The target was the DUF5615 family PIN-like protein from Halorutilus salinus.

Target sequence: MGFVADEHVPSAVINALRSKGYNVLHAPEVYAQGDDDPELLQNCAKDGRVLLTNDRDFVRLADEKEHSGVIIYTDQKRPPREVLRAVIRIDDAYSGNLKNRTVWLGGWV

Starting nanobody sequence: QVQLQESGGGLVQAGGSLRLSCAASGSVFSIVGAGWYRQAPGKQRELVAHSAPGRAPEYADSVKGRFTISRDNAKNTVYLQMNSLKPEDTAVYYCNAVIRDYSGRYNDYWGQGTQVTVSS

A model of the two together, with the target as the first chain:
């Protein structure tokens, strides 16, 4: 399961995912400056990657468009290793395939 | 179709130096971001150093002032200069890089790792 972390995901979360061997792109490094939320979701879908975000606005966008998965985590005080543990459990439960699914990370902590 | 190959690991005495290299080959238009991670036996893999465009390099606290990440874009190679090595630096070191290919697509890749062993 590959990821795109949006611009607001802390580097500590990105590094925790990479430390477990996950493939992670950080959106500001690879996508055009000024991309809005629909463009970001579209880019993730083109790359077959799950969007990791703390922005609830993606819930509505994910209902409107086909995508490769969205994981929402809104509690930014959550330790990075708890985020990682939840991601591992989600990955296992869906066998690495979150196509057209929106998953709330907090339910997997 | 990109491959990362680490080299430069080995056995070194405490206080010594090593320079690790990570060469990217295949469909490599450019290296966007790159980092070094390490894993000691029985421990989790941890970030050592990361370089991204337009930002200062990031280092683990345990290596600040001793290690330097750099790269040579003409050779598609990322380096880790490791000075004042300590036994606790003993680990397998892995390269991770975000690569733009000749089709304009971005992907990230891992190397297979290179062993660094620091003896007392």
């Amino acid at each position: 399961m590959g990821f795109v972390a949006d611009e607001h995901v802390p580097s500590a979360v990105i590094n925790a995912l990479r430390s477990k061997g996950y493939n992670v792109l950080h959106a500001p490094e690879v996508y055009a400056q000024g991309d809005d939320d629909p463009e970001l979701l579209q880019n993730c879908a083109k790359d077959g990657r799950v969007l990791l975000t703390n922005d609830r606005d993606f819930v509505r966008l994910a209902d409107e468009k086909e995508h490769s998965g969205v994981i929402i985590y809104t509690d930014q005080k959550r330790p990075p290793r708890e985020v990682l543990r939840a991601v591992i459990r989600i990955d296992d439960a869906y066998s690495g395939n979150l196509k057209n699914r929106t998953v709330w990370l907090g339910g997997w902590v | 179709q990109v491959q990362l190959q680490e080299s430069g690991g080995g056995l070194v005495q405490a206080g010594g130096s090593l320079r690790l290299s990570c060469a990217a080959s295949g469909s490599v238009f450019s290296i966007v971001g790159a980092g070094w991670y390490r894993q000691a036996p029985g421990k989790q893999r941890e970030l050592v150093a990361h370089s991204a465009p337009g930002r200062a390099p990031e280092y683990a606290d345990s290596v600040k002032g001793r290690f330097t990440i750099s790269r040579d874009n003409a050779k598609n190679t990322v380096y880790l200069q490791m000075n004042s090595l300590k036994p606790e630096d003993t680990a397998v070191y892995y390269c991770n890089a975000v690569i733009r290919d000749y089709s304009g697509r971005y992907n990230d890749y891992w190397g297979q790792g290179t062993q660094v062993t620091v003896s007392s």

All structures described here, and all gains, losses and neutral results, were computed rather than measured.

The first candidate combined p.Arg55Lys in CDR2 with p.Asp108Leu in CDR3 (numbered sequentially along the chain) and was predicted to be strongly advantageous. Binder Asp108 had formed a salt bridge with target Arg49, hydrogen-bonded to Asn23 and the Val24 backbone, and rested against Leu25. Leucine gave up these side-chain interactions, kept a backbone hydrogen bond to target Asn23, and lay against both Asn23 and Arg18. Binder Asn107 picked up a hydrogen bond to target Arg49, although the binder lost the contact of its Tyr37 with target Arg18 and the backbone hydrogen bond of its Arg45 to target Ser19.

Binder position 55 merely went from grazing target Glu29 to having no stable contact. Nonpolar packing by leucine was therefore the likelier source of the gain, though the mutations were not separated. Both were carried forward in the incumbent, the best design so far.

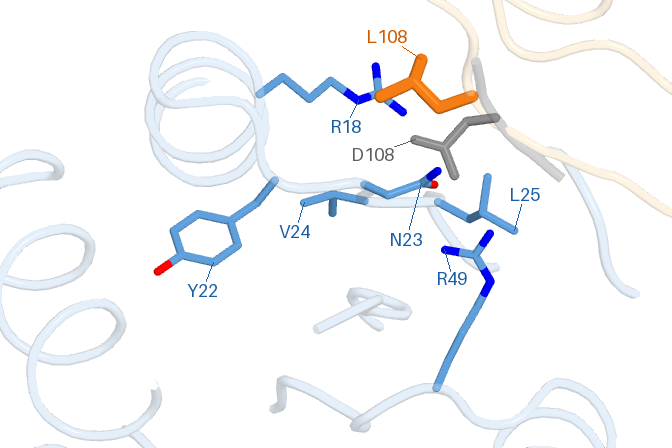
The p.Asp108Leu site, with the old side chain in gray, the new one in orange, and target residues including Arg18, Asn23 and Arg49 in blue. In every panel, a dashed line is a polar contact in that particular model; the text goes by what most predictions agree on, which may be fewer bonds.

Pairing p.Pro53Ser in CDR2 with the reversion p.Leu108Asp was predicted to be severely damaging. Binder Pro53 had made no lasting contact, whereas Leu108 had leaned on target Arg18 and Asn23. The candidate could not be placed reliably on the target, so its new contacts were unknown. The result fitted a preference for leucine over aspartate, although losing proline may also have loosened CDR2.

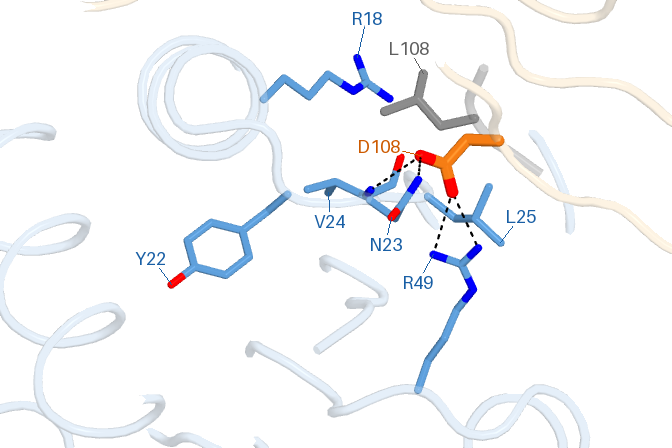
The p.Leu108Asp mutation beside target Arg18, Asn23 and Arg49.

The CDR3 mutations p.Asn96Thr and p.Leu108Thr were together predicted to be highly damaging. Binder Asn96 had only brushed target Arg18, and no dependable complex emerged after the change. Threonine is shorter and more polar than leucine, so at position 108 it may have fitted target Arg18 and Asn23 less well, though either mutation could have contributed.

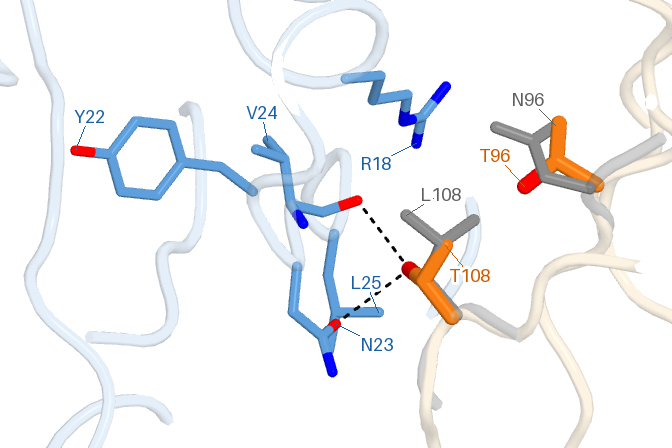
The p.Leu108Thr and p.Asn96Thr mutations with target Arg18, Asn23 and Leu25.

A single CDR3 mutation, p.Tyr106Ile, was predicted to be severely damaging. Binder Tyr106 had rested on target Val30, and with isoleucine the nanobody's position became uncertain. Since isoleucine is a reasonable partner for valine in general, hydrophobicity alone was apparently insufficient. Its branch next to the backbone may have suited the shape of this loop poorly.

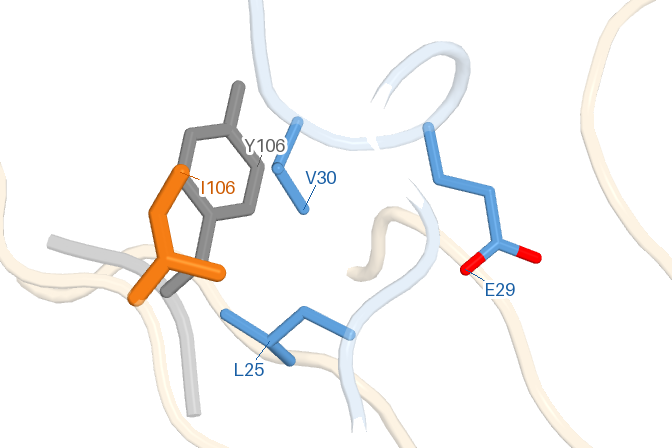
The p.Tyr106Ile mutation near target Leu25, Glu29 and Val30.

On its own, p.Leu108Pro was predicted to be very damaging. Binder Leu108 had engaged target Asn23 through its backbone as well as its side chain. Proline lacks an amide hydrogen and restricts backbone geometry, so it could have upset both interactions, but the modelled complex was too uncertain to show this.

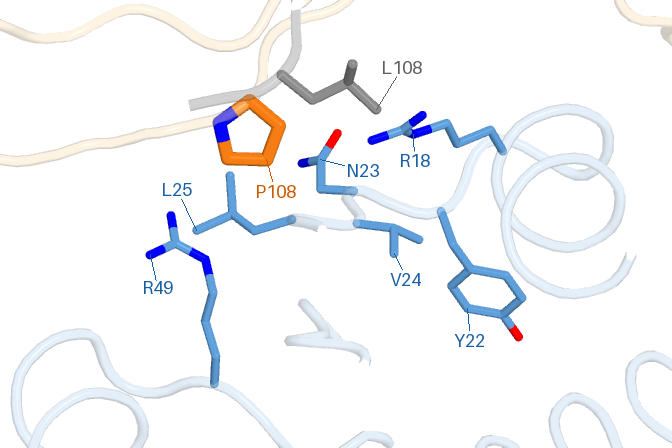
The p.Leu108Pro site with target Arg18, Asn23 and Val24.

In CDR1, p.Val32Ile was predicted to be tolerated, with no clear gain or loss. Both valine and isoleucine lay against target Glu29. The extra carbon seemed to find room without reaching a new partner, and the incumbent kept Val32.

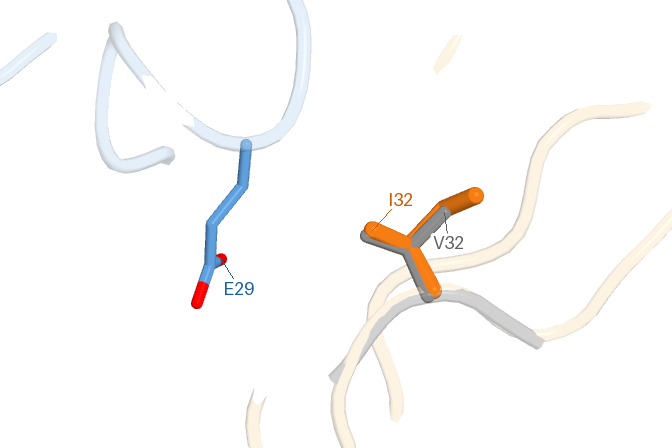
The p.Val32Ile mutation next to target Glu29.

A candidate carrying p.His50Gln in CDR2 and p.Leu108Trp was predicted to be highly damaging. Binder His50 had made only glancing contact with target Arg18 and Glu29, while Leu108 had sat against Arg18 and Asn23. No trustworthy arrangement was obtained for the new residues. Tryptophan's broad, rigid ring may have been a poor fit where leucine had been, but its effect could not be separated from that of the glutamine.

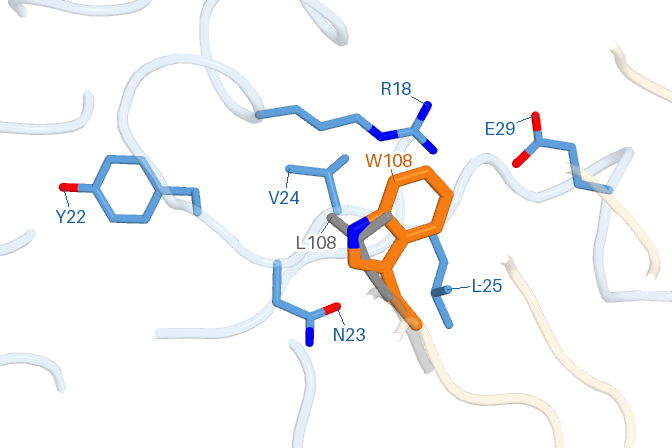
The p.Leu108Trp mutation with target Arg18, Asn23 and Glu29.

Combining p.Tyr106Phe with p.Leu108His was predicted to be severely damaging. Phenylalanine preserved the ring that had met target Val30 and removed only its hydroxyl, whereas histidine put a polar ring in place of the aliphatic group beside target Arg18 and Asn23. The second was the larger chemical change and so the more natural suspect, although there was no reliable complex in which to check.

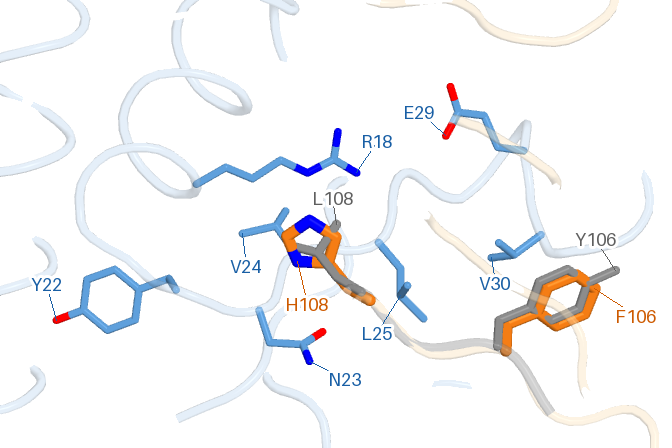
The p.Leu108His and p.Tyr106Phe mutations alongside target Arg18, Asn23 and Val30.

Next came p.Glu58Phe in CDR2 with p.Leu108Thr, a pair predicted to be very damaging. Binder Glu58 had been just within reach of target Ser11 and Asn15, polar residues to which phenylalanine could offer no conventional side-chain hydrogen bond. The new contacts could not be resolved. Threonine at position 108 had now fared badly with two different partners, which suggested, without proving, that it was part of the problem.

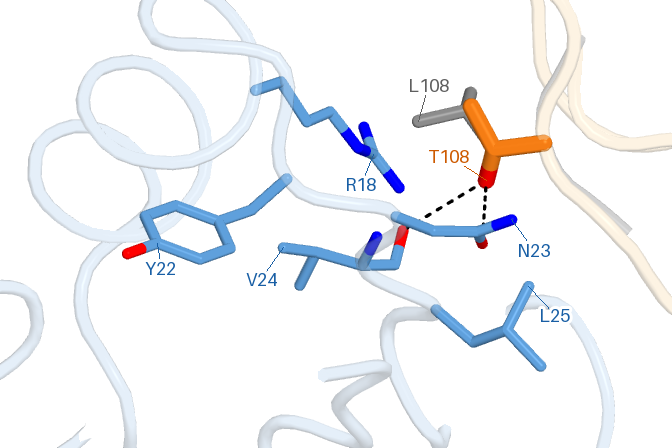
The p.Leu108Thr site facing target Arg18, Asn23 and Leu25.

Two tyrosines, introduced by p.Glu58Tyr and p.Leu108Tyr, were predicted to be highly damaging. Tyrosine can form hydrogen bonds, but it carries its hydroxyl at the end of a bulky ring. That shape may have been awkward near target Ser11 and Asn15, in leucine's place against target Arg18 and Asn23, or at both sites. The candidate had no well-defined placement to distinguish these possibilities.

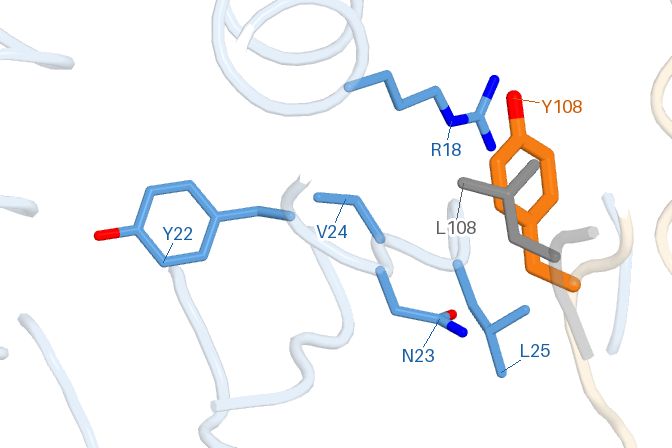
The p.Leu108Tyr mutation beside target Arg18, Tyr22 and Asn23.

When p.Glu58Tyr was joined by p.Leu108Phe, the result was predicted to be severely damaging. The former contacts of these positions, with target Ser11, Asn15, Arg18 and Asn23, gave way to an uncertain complex. Omitting the hydroxyl at position 108 did not rescue the previous candidate, so that group alone was unlikely to explain the loss.

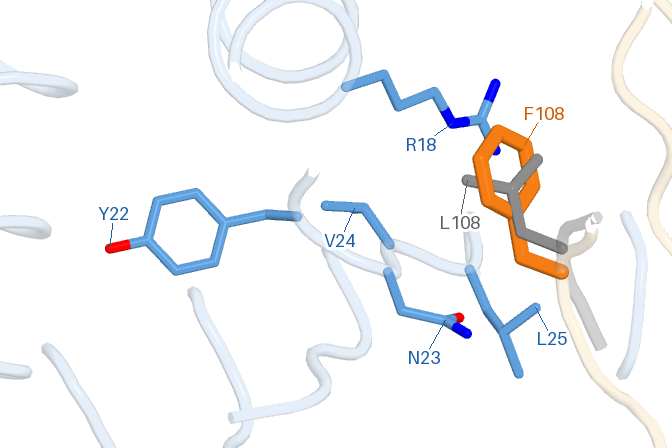
The p.Leu108Phe mutation with target Arg18, Asn23 and Leu25.

The pair p.Ala52Ser in CDR2 and p.Val98Phe in CDR3 was predicted to be very damaging. Binder Ala52 had skimmed target Glu29, and Val98 had made a hydrophobic contact with target Leu25. A much larger side chain at position 98 could have held the surfaces apart. This remained an inference, since the mutations came together and the nanobody could not be positioned with confidence.

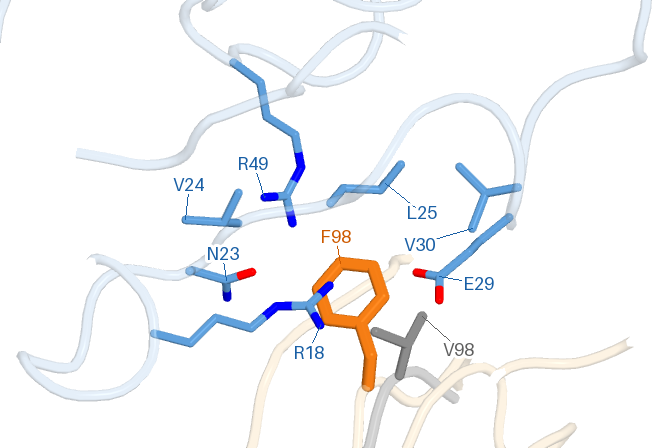
The p.Val98Phe site among target Arg18, Leu25, Glu29 and Val30.

Within CDR3, p.Arg105Asn plus p.Asn107Leu was predicted to be highly damaging. Binder Arg105 had lightly touched target Asp47, and Asn107 had hydrogen-bonded to target Arg49. No credible complex was available afterward, but the mutations removed a positive charge near an acid and a hydrogen-bond acceptor near an arginine. Either loss could have weakened the match to this charged part of the target.

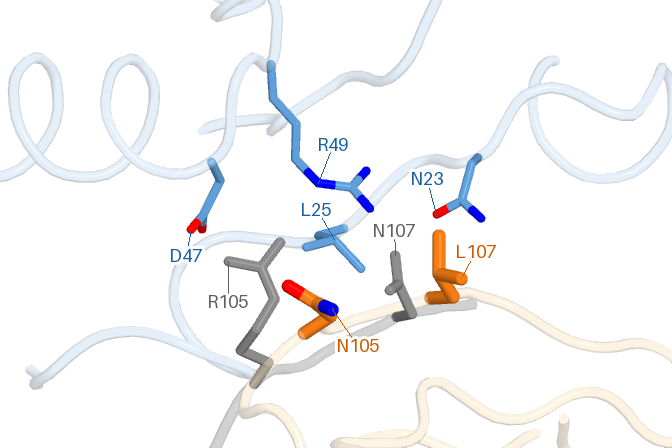
The p.Asn107Leu and p.Arg105Asn mutations near target Asn23, Asp47 and Arg49.

The lone CDR1 mutation p.Gly33Ser was predicted to be advantageous. Glycine had made no persistent contact, whereas serine formed a hydrogen bond to target Glu29. A small hydroxyl is a good donor for a carboxylate and needs little space, which plausibly outweighed the lost contact between binder Arg45 and target Ser19. Ser33 joined Lys55 and Leu108 in the new incumbent.

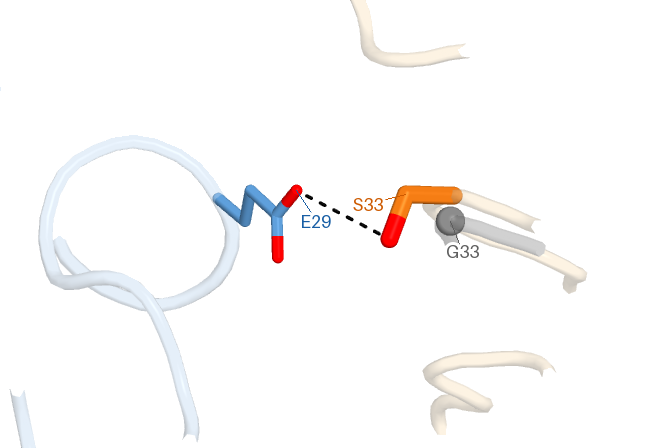
The p.Gly33Ser mutation beside target Glu29.

Changing two CDR3 neighbours through p.Tyr106Pro and p.Asn107Asp was predicted to be advantageous. Proline maintained the contact with target Val30, showing that an aromatic ring was not required there. At position 107, the hydrogen bond to target Arg49 became a salt bridge, and aspartate also hydrogen-bonded to target Asn23. Elsewhere, binder Arg100 gained a hydrogen bond to the backbone of target Val30, and binder Arg45 again met target Ser19.

Charge pairing and a stiffer loop could both have helped, and neither mutation was tried alone. Both were carried forward in the incumbent.

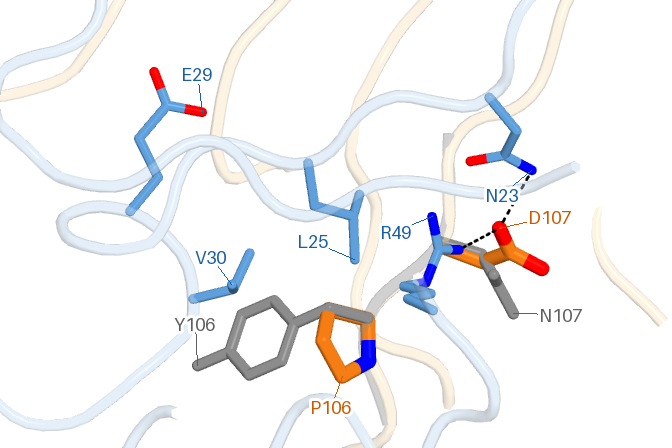
The p.Asn107Asp and p.Tyr106Pro mutations with target Asn23, Val30 and Arg49.

Together, p.Ala52Val and p.Val98Thr were predicted to be tolerated, leaving the design about level with the incumbent. Valine at position 52 turned a marginal contact with target Glu29 into a fuller one, and binder His50 gained a hydrogen bond to the same residue. Threonine at position 98, however, only grazed target Arg18, Leu25, Glu29 and Val30, where valine had nestled against Leu25. The gains and the loss may have cancelled, and neither mutation was kept.

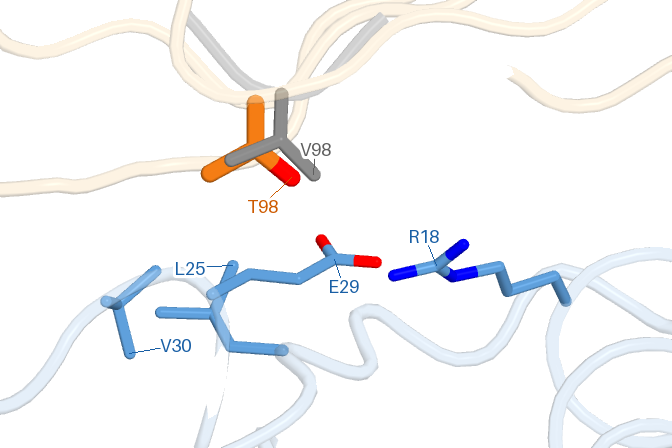
The p.Val98Thr site with target Arg18, Leu25, Glu29 and Val30.

Tried by itself, p.Leu108Phe was predicted to be damaging. Like leucine, phenylalanine lay against target Arg18 and Asn23. It also made the backbone hydrogen bond to Asn23, which Leu108 no longer showed in this incumbent, and binder His50 gained a hydrogen bond to target Glu29. These contacts did not explain the decline. The single change nevertheless indicated a preference for leucine over this aromatic ring, and Leu108 stayed.

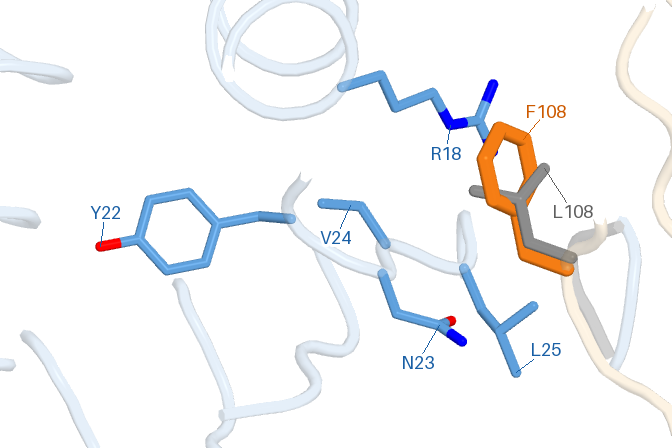
The p.Leu108Phe mutation next to target Arg18, Tyr22 and Asn23.

A candidate with p.Val32Tyr in CDR1 and p.Glu58Thr in CDR2 was predicted to be severely damaging. Tyrosine kept the contact with target Glu29 and reached target Pro28, touching it and hydrogen-bonding to its backbone. Binder Glu58, however, had by now formed hydrogen bonds to target Ser11 and Asn15, and the shorter threonine held no stable contact. Binder Arg45 also lost touch with target Ser19. The missing hydrogen bonds offered a plausible explanation, although a cost from the bulky tyrosine could not be excluded.

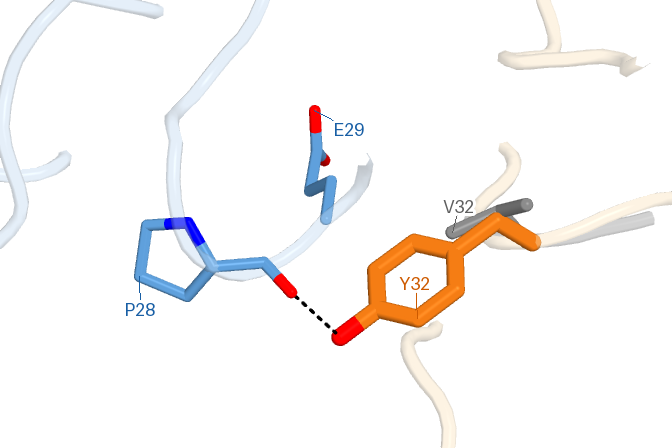
The p.Val32Tyr mutation beside target Pro28 and Glu29.

The best design overall carried p.Gly33Ser, p.Arg55Lys, p.Tyr106Pro, p.Asn107Asp and p.Asp108Leu. This set was predicted to be strongly advantageous relative to the starting nanobody, and its interface was modelled with confidence.

Final nanobody sequence: QVQLQESGGGLVQAGGSLRLSCAASGSVFSIVSAGWYRQAPGKQRELVAHSAPGKAPEYADSVKGRFTISRDNAKNTVYLQMNSLKPEDTAVYYCNAVIRDYSGRPDLYWGQGTQVTVSS

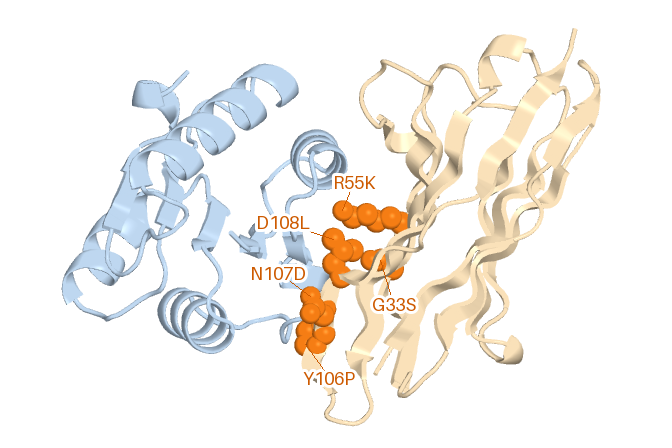
The whole final complex, with the target in pale blue, the binder in pale orange, and the side chains that differ from the start as orange spheres.

For this target, the predictions favored a CDR3 that combined modestly sized nonpolar side chains with well-placed charges. Binder Leu108 lay against target Arg18 and Asn23, Val98 against target Leu25, and Pro106 against target Val30. The acidic Asp107, favored in combination with Pro106, paired with target Arg49 and Asn23, while binder Arg100 reached the backbone of target Val30.

Outside CDR3, they favored a small hydrogen-bond donor at binder position 33 and valine or isoleucine at position 32, both facing target Glu29. Binder Glu58 supplied a long polar side chain for target Ser11 and Asn15. The framework residues Tyr37, Arg45, Leu47 and Trp110 covered the target helix bearing Asn15, Arg18 and Ser19, but were never varied.

The predictions argued most directly against proline or phenylalanine at binder position 108 and isoleucine at position 106, and every candidate that replaced Leu108 fared worse. On the less certain evidence of paired mutations, they also discouraged a bulky ring at position 98, replacing Glu58, and removing the polar partners of target Asp47 and Arg49.